Student: How does a binder grip a surface where lysines and glutamates sit side by side, with oily patches between them? Each charge wants an opposite partner, and the oily parts want to be covered. The target here is a cyclic nucleotide-binding domain-containing protein from Nitrospiraceae, and the binder is a nanobody, a single antibody domain that reaches out with three loops, CDR1 to CDR3.
The target, possibly one domain of a longer protein, reads: MLTTIEKVLLLQGVDIFLEAETEHLAKVATIAQEVRFAPGTIIFREGEPSDALYVTLEGMVSLRKDELEKAIVKERETFGLWALLDESPRLVTAVAMAETRALKIEREYLYDVLSSHFDIVRGILKCLVRMIRGSLEK
The nanobody we start from reads: EVQLQESGGGLVQAGGSLRLSCAASGSFFSRGDFGWYRQAPGKQREVVAVISPDGKAYYVDSVKGRFTISRDNAKNTVYLQMNSLKPEDTAVYYCNVWHGYGFYDQEWGKGTLVTVSS

Predicted complex (target, then binder):
């Protein structure tokens, strides 16, 4: 099992946490649970209630809408965040395409951390802006 | 605009090897994530391997140790070296590319057929 310190080191390289101060990541690390998925495992389905985000540590996850692959999530990338933030149902189905190790962060605990640490919120906002900017540059 | 052309497919006996190539046209090759996908008859297209712009490779478990994805930025080409081929590897193989900041902004090749006979 990963120690809190080991989790902090892994989280420092994650896109939504790039703006976060190390001591604030320690709080994220304390609420993060290690999870593993065998190849082919459906982690969550499109339309289900959103209850957690995931940070991929190893492996590869396919995000699918209407059976069409929309993205591949790799090491140090997150999935399951966006529907969580607006409390909407899962937007996509997440399927492990290889043996996958991840950190699961439950919604309730994440919201407590976000309410206290704007640097983490700023990192999330920057990721959203990059996604919107990419869409506009088409 | 990026355009992708696969080559190197064909018929091969089980245990054999093939090397697929994906030639990319366009000025953004070095910035893209590339993937090899396959679609077996009656099944959905599935990812096989992905390579990031910095050269880090990712594989599904069924091909780990047998397949190697690589990129040659000087030739604007991505390769899939397939060793120890099995009949279940039979599929049409596609390459695709996407940019790190536009998930739905994907370009696909036309595919190349790989048939592995027993």

Tutor: That is the problem: charges of both signs must be matched without leaving the oily patches bare. Keep in mind that the structures and outcomes we discuss are all computed; no experiment has tested any of them. Residues are numbered sequentially along each chain. The starting design has no reliable modelled placement on the target, so at first there are no contacts to reason from.

Student: The first trial joins Y59S in CDR2 with Y104W in CDR3. Which direction does the affinity for the target move?

Tutor: Downward, by prediction, so the parent sequence stays as it is. Neither version is placed reliably, so no contact explains the result. Serine is much smaller than tyrosine and tryptophan is larger, but the trial can't say which change matters.

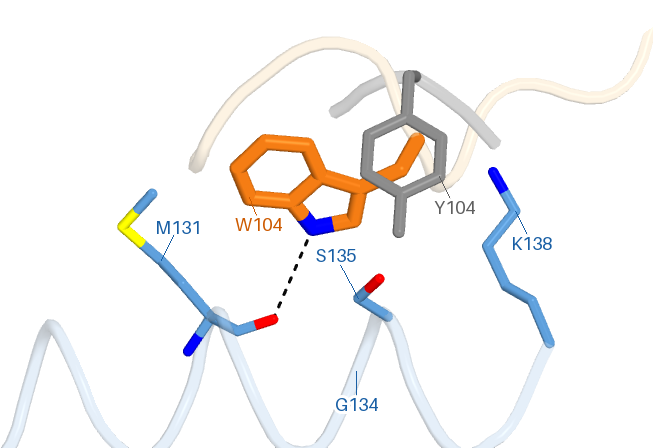
Close-up of Y104W, with the old side chain in gray, the new one in orange and the target's Met131, Gly134, Ser135 and Lys138 in blue. These views use one predicted model apiece and draw its polar contacts as dashes; only those that persist from model to model count as bonds in the text.

Student: Next come H99A and Q106K, both in CDR3. What is the expected binding outcome relative to the parent sequence?

Tutor: Likely improved, and the double mutant becomes the new parent sequence. The model now places the nanobody with confidence, yet neither Ala99 nor Lys106 holds a steady contact with the target. Lys106 does add a positive charge to a loop near acidic residues, which may help, but the contacts don't show it.

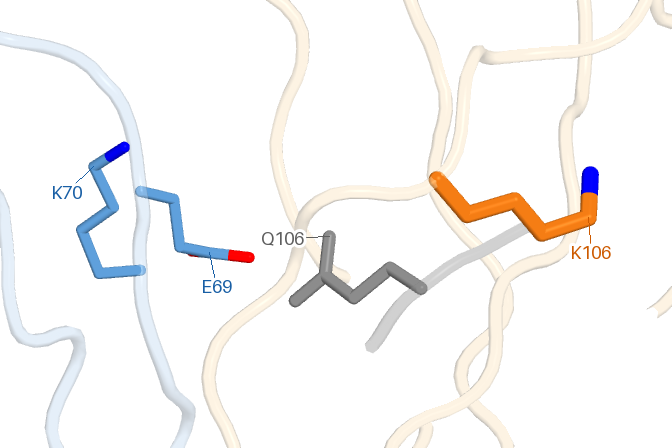
Close-up of Q106K, with the target's Glu69 and Lys70.

Student: From that parent, D33T in CDR1 is paired with Y58R in CDR2. Is this variant a stronger or a weaker candidate?

Tutor: Much weaker, the model predicts, and the parent sequence is kept. In the parent, the binder's Asp33 forms a salt bridge with the target's Lys74, though the like charge of Glu77 is close by. Tyr58 lies against Met60, Lys74 and Glu75. The variant has no dependable placement. Threonine carries no charge to pair with Lys74, which is a likely part of the loss, but the two mutations aren't separated.

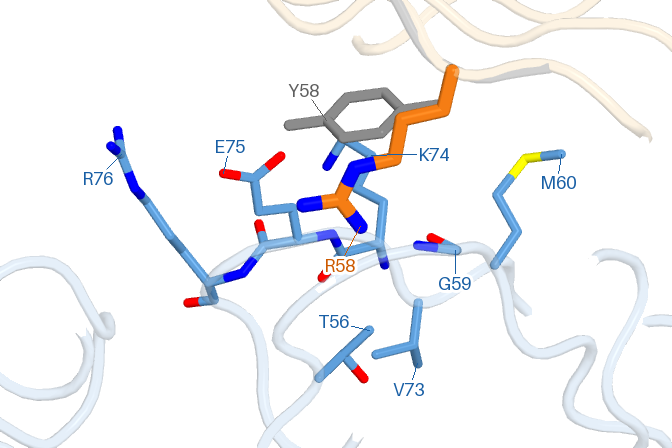
Close-up of Y58R, laid onto the earlier design's pose, with the target's Met60, Lys74 and Glu75 among the residues drawn.

Student: Could I trouble you to assess whether F103P, in CDR3, makes a better or a worse binder?

Tutor: A worse one, according to the prediction, so it isn't carried forward. Phe103 rests on the target's Lys70, and its backbone hydrogen-bonds to Lys138. With proline, the model finds no trustworthy pose. Proline is smaller and not aromatic, so it probably covers Lys70 less well.

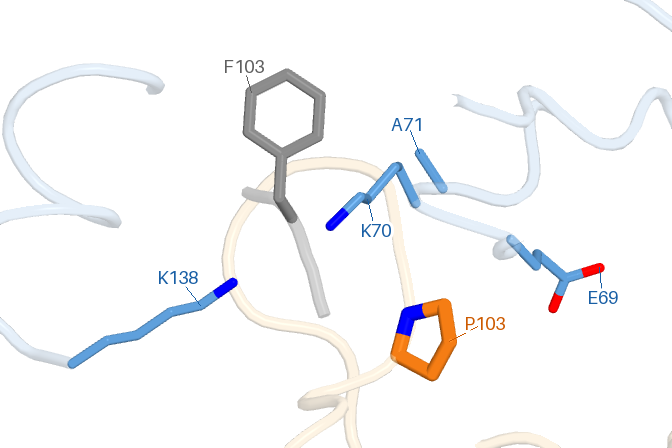
Close-up of F103P, laid onto the earlier design's pose, with the target's Glu69, Lys70, Ala71 and Lys138.

Student: Tell me if Y59I, in CDR2, compromises binding.

Tutor: Yes, severely, in the model's estimate, and the parent sequence stands. That is surprising, because Tyr59 makes only slight contact with the target's Met60 and Ala98. Isoleucine lacks tyrosine's ring and hydroxyl, but such light contacts don't account for so large a drop.

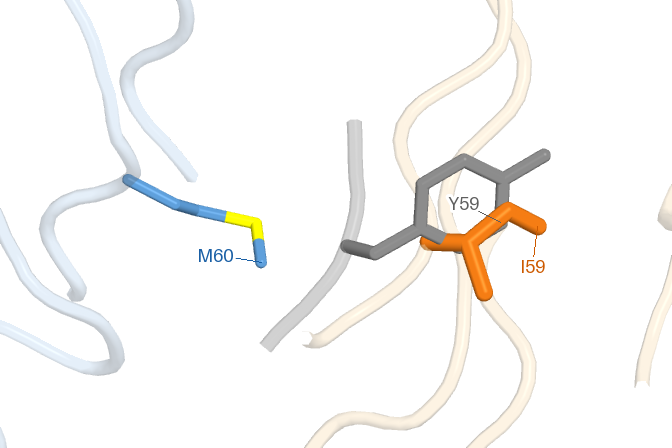
Close-up of Y59I, with the target's Met60.

Student: Now two CDR3 mutations together, Y101N and F103W. Which way does affinity move?

Tutor: Nowhere much; it is predicted to stay about level, and the parent sequence is retained. Tyr101 hydrogen-bonds to the target's Asp15 and Thr78 and lies against Asp15, Cys127 and Met131. Asn101 keeps only a faint touch on Asp15. Trp103, meanwhile, covers Leu63, Lys70 and Val92, where Phe103 reached only Lys70. The larger aromatic surface may offset what position 101 gives up, though the pair can't prove it.

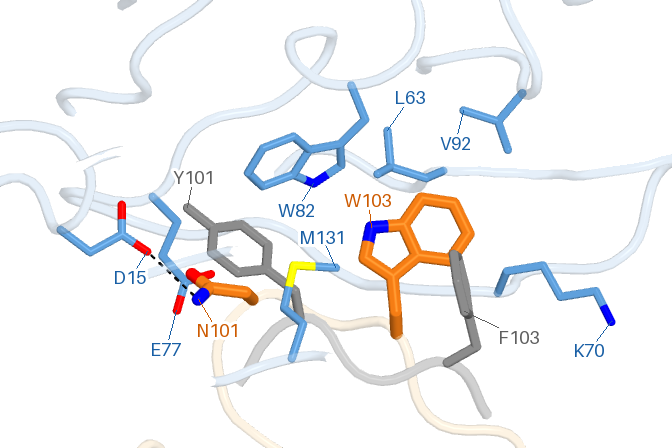
Close-up of Y101N and F103W, with the target's Asp15, Leu63, Lys70, Val92 and Met131 among the residues drawn.

Student: What is the expected outcome of A99Y with D105R, also in CDR3?

Tutor: Likely comparable to the parent sequence, which therefore stays. Tyr99 finds no steady contact, just like Ala99. Arg105 gains a salt bridge with the target's Glu69, as its positive charge would suggest, where Asp105 had no steady partner. Elsewhere, Tyr101 loses its hydrogen bond to Asp15, so the new contact may simply be paid for by old ones.

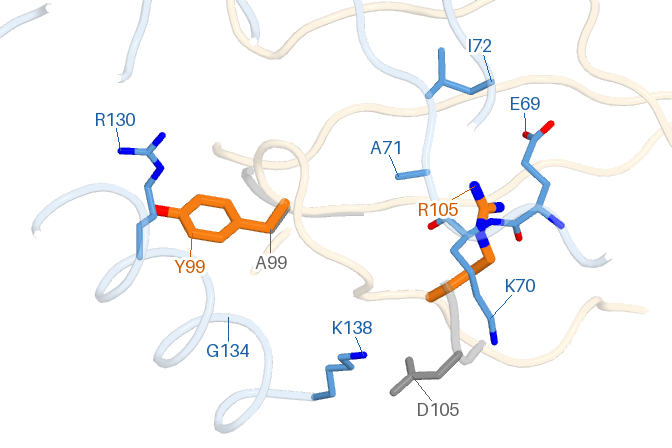
Close-up of D105R and A99Y, with the target's Glu69, Lys70, Ala71 and Lys138 among the residues drawn.

Student: Would S52L, in CDR2, be a stronger or a weaker candidate?

Tutor: Far weaker, it is predicted, so the parent sequence is unchanged. Ser52 only grazes the target's Lys74, and the leucine variant has no reliable placement. Leucine is bulkier and can't hydrogen-bond through its side chain; a plausible reading is that this spot has little room.

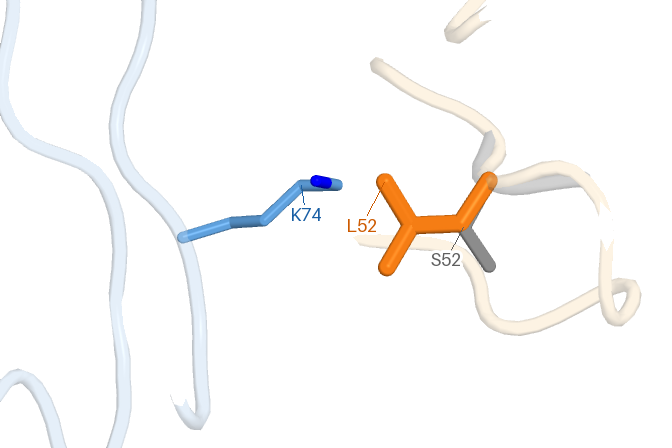
Close-up of S52L, laid onto the earlier design's pose, with the target's Lys74.

Student: D33N in CDR1 comes with Y104F in CDR3. Better or worse binder?

Tutor: Much worse, by the model's reckoning, and the parent sequence remains. Asp33 holds its salt bridge with Lys74. Tyr104 lies over Glu69 and Lys70, with a backbone-to-backbone hydrogen bond to Lys70. No dependable pose survives the change. Asparagine is close to aspartate in size but neutral, so the lost charge is again a likely factor, though Y104F could share the blame.

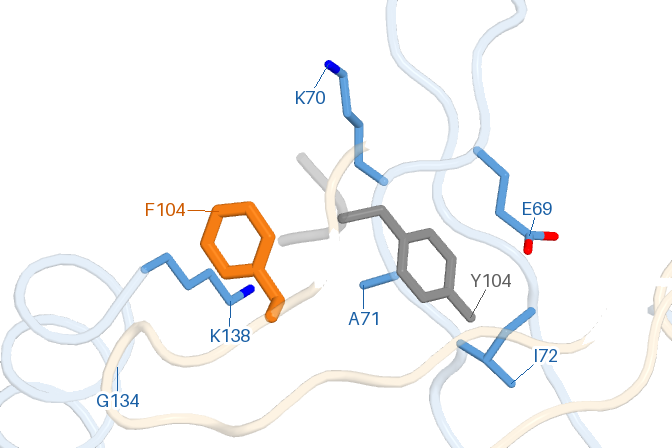
Close-up of Y104F, laid onto the earlier design's pose, with the target's Glu69, Lys70 and Ala71 among the residues drawn.

Student: Does K106R, in CDR3, compromise binding?

Tutor: No; it is predicted to strengthen it, and Arg106 enters the parent sequence. The positive charge is kept, but neither side chain shows a steady contact. Phe103 gains Ala71, while Arg31 loses a salt bridge with Glu137 and Tyr101 loses its hydrogen bond to Asp15. On contacts alone, the gain is unexplained.

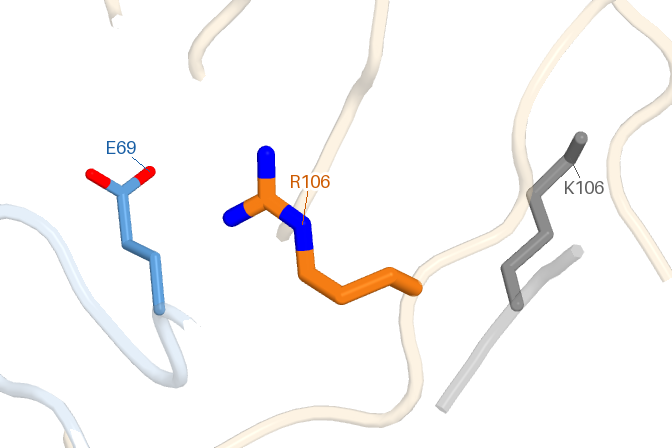
Close-up of K106R, with the target's Glu69.

Student: From the new parent, Y58F and Y59R change two neighbours in CDR2. Which direction now?

Tutor: Sharply downward, by prediction, so neither is adopted. Tyr58 was covering Met60, Lys74 and Glu75, and Tyr59 lightly met Met60 and Ala98; the variant has no trustworthy placement. Arg59 adds a positive charge not far from Lys74, which may hurt, but this pair alone can't divide the loss.

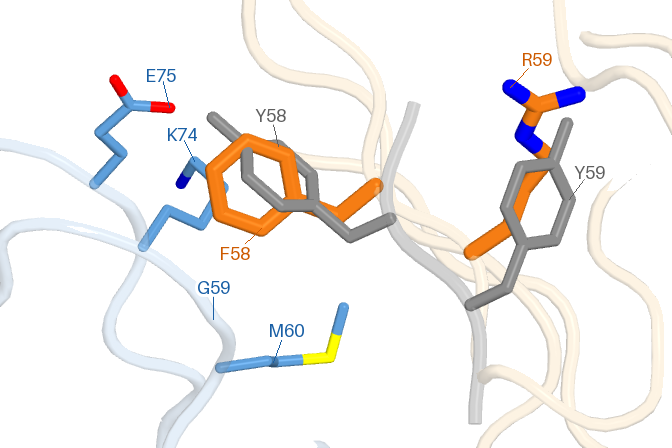
Close-up of Y58F and Y59R, with the target's Gly59, Met60, Lys74 and Glu75.

Student: And the expected outcome of G100K, in CDR3?

Tutor: Likely comparable, so the parent sequence is kept. Gly100 had no steady contact, whereas Lys100 forms a salt bridge with the target's Asp15 and lies along Glu77. Opposite charges explain the new contacts, but not why they bring no predicted gain.

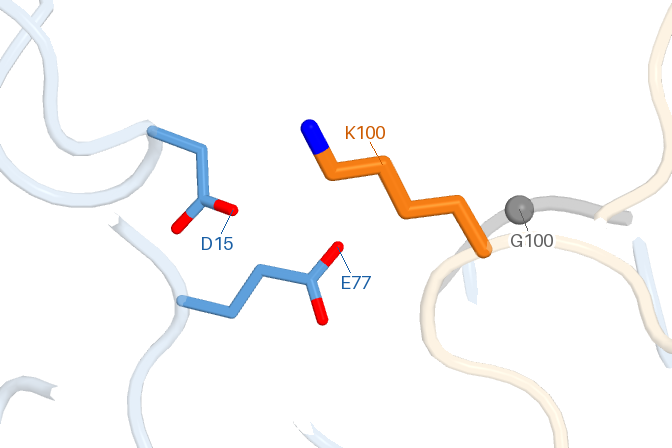
Close-up of G100K, with the target's Asp15 and Glu77.

Student: Y58F is now tried alone. Stronger or weaker?

Tutor: Far weaker, the model says, and Tyr58 stays. So this mutation is enough by itself for a large predicted loss, though that doesn't clear Y59R. Phenylalanine keeps the ring and drops only the hydroxyl, so that polar group seems to matter. Its role is unclear, since Tyr58 shows no hydrogen bond to the target.

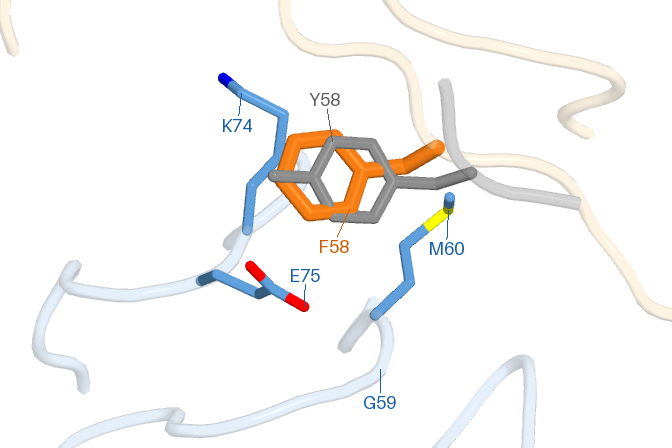
Close-up of Y58F, with the target's Gly59, Met60, Lys74 and Glu75.

Student: Could you assess Y104L, in CDR3?

Tutor: A better binder, by prediction, and Leu104 joins the parent sequence. Tyr104 lay on Lys70 and Ala71; Leu104 sits against Ser135 instead. Asp54 also gains a salt bridge with the target's Arg76, a sensible charge pairing that may contribute.

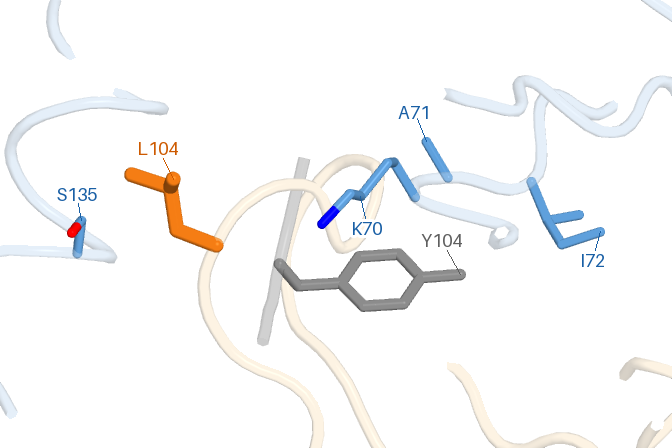
Close-up of Y104L, with the target's Lys70, Ala71, Ile72 and Ser135.

Student: G100K and F103P return, this time together. Is binding compromised?

Tutor: No, it is predicted to improve, and both enter the parent sequence. Lys100 again pairs with Asp15, where Gly100 only brushed Glu77. Pro103 gives up Leu63, Lys70 and Ala71 and rests on Lys138. Tyr101 gains Cys127 and Arg130, while the Asp54 salt bridge disappears. Lys100's charge pairing may help, but alone, in an earlier parent, it brought no gain, and F103P alone looked harmful. The benefit belongs to the combination in this background.

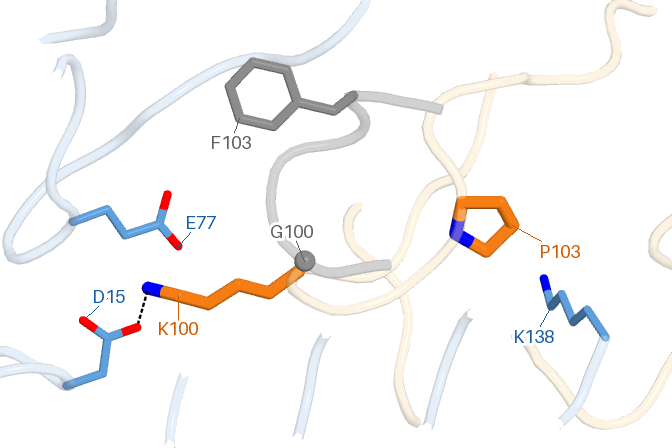
Close-up of F103P and G100K, with the old binder laid onto the new pose and the target's Asp15, Glu77 and Lys138.

Student: G102A is joined by L104Y, which restores the tyrosine. Which way does affinity go?

Tutor: Upward, by prediction, and the pair is carried forward. Ala102 makes a faint contact with Gly134 where Gly102 had none. Tyr104 covers Lys70 and Ala71, while Leu104 hardly met Lys70; tyrosine's larger aromatic surface is a likely help. Arg106 now hydrogen-bonds to the backbone of Lys70, though Tyr101 loses Cys127 and Pro103 loses Lys138.

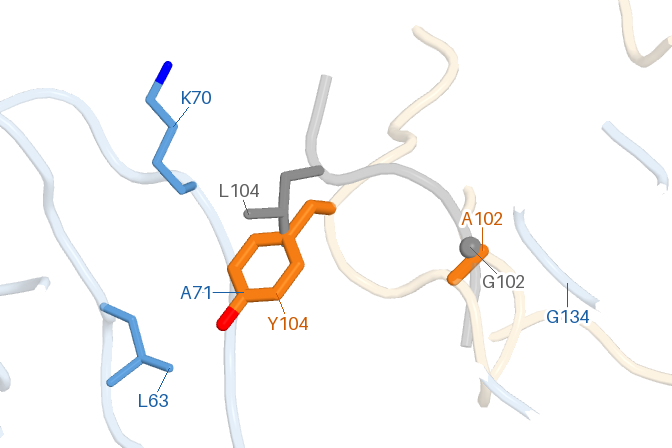
Close-up of L104Y and G102A, with the target's Leu63, Lys70, Ala71 and Gly134.

Student: So which design finishes best?

Tutor: This last one, predicted to bind far better than the start. It differs from it by H99A, G100K, G102A, F103P and Q106R.
The final nanobody reads: EVQLQESGGGLVQAGGSLRLSCAASGSFFSRGDFGWYRQAPGKQREVVAVISPDGKAYYVDSVKGRFTISRDNAKNTVYLQMNSLKPEDTAVYYCNVWAKYAPYDREWGKGTLVTVSS

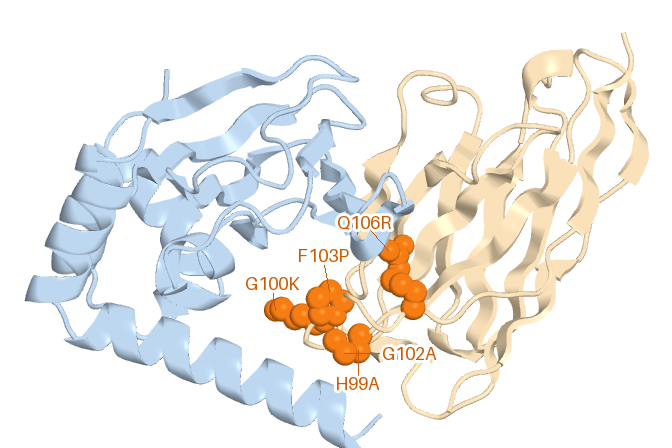
The whole final complex, with the target in pale blue, the binder in pale orange and the side chains that differ from the start as orange spheres.

Student: What does this target want from a binder, then?

Tutor: The predictions favor an acid at 33 to meet Lys74; both neutral replacements came with large losses, though each had a companion mutation. They favor tyrosine at 58, where even phenylalanine fails, and at 59, where isoleucine fails alone. Position 52 is best kept small and polar, judging by leucine, its one replacement.

In CDR3, a positive residue at 106 looks useful, and in the final model Arg106 pairs with Glu69. Lysine at 100 suits Asp15, but its benefit appeared only alongside F103P. Positions 103 and 104 depend on their surroundings: proline and leucine each looked good in one background, and proline looked poor in another. Tyr101 meets Asp15, Arg130 and Met131, yet asparagine there was tolerated beside Trp103.

The final model also has Val47, Val50 and Trp98 covering the oily patch around Met60, Ile72 and Met97, Tyr37 hydrogen-bonded to Glu69, and Lys56 paired with Glu75. None of those five was varied, so they are reasonable to keep but unproven. Above all, avoid neutralizing Asp33, adding bulk at 52, or trimming Tyr58, and don't assume a CDR3 mutation will behave the same in a new background.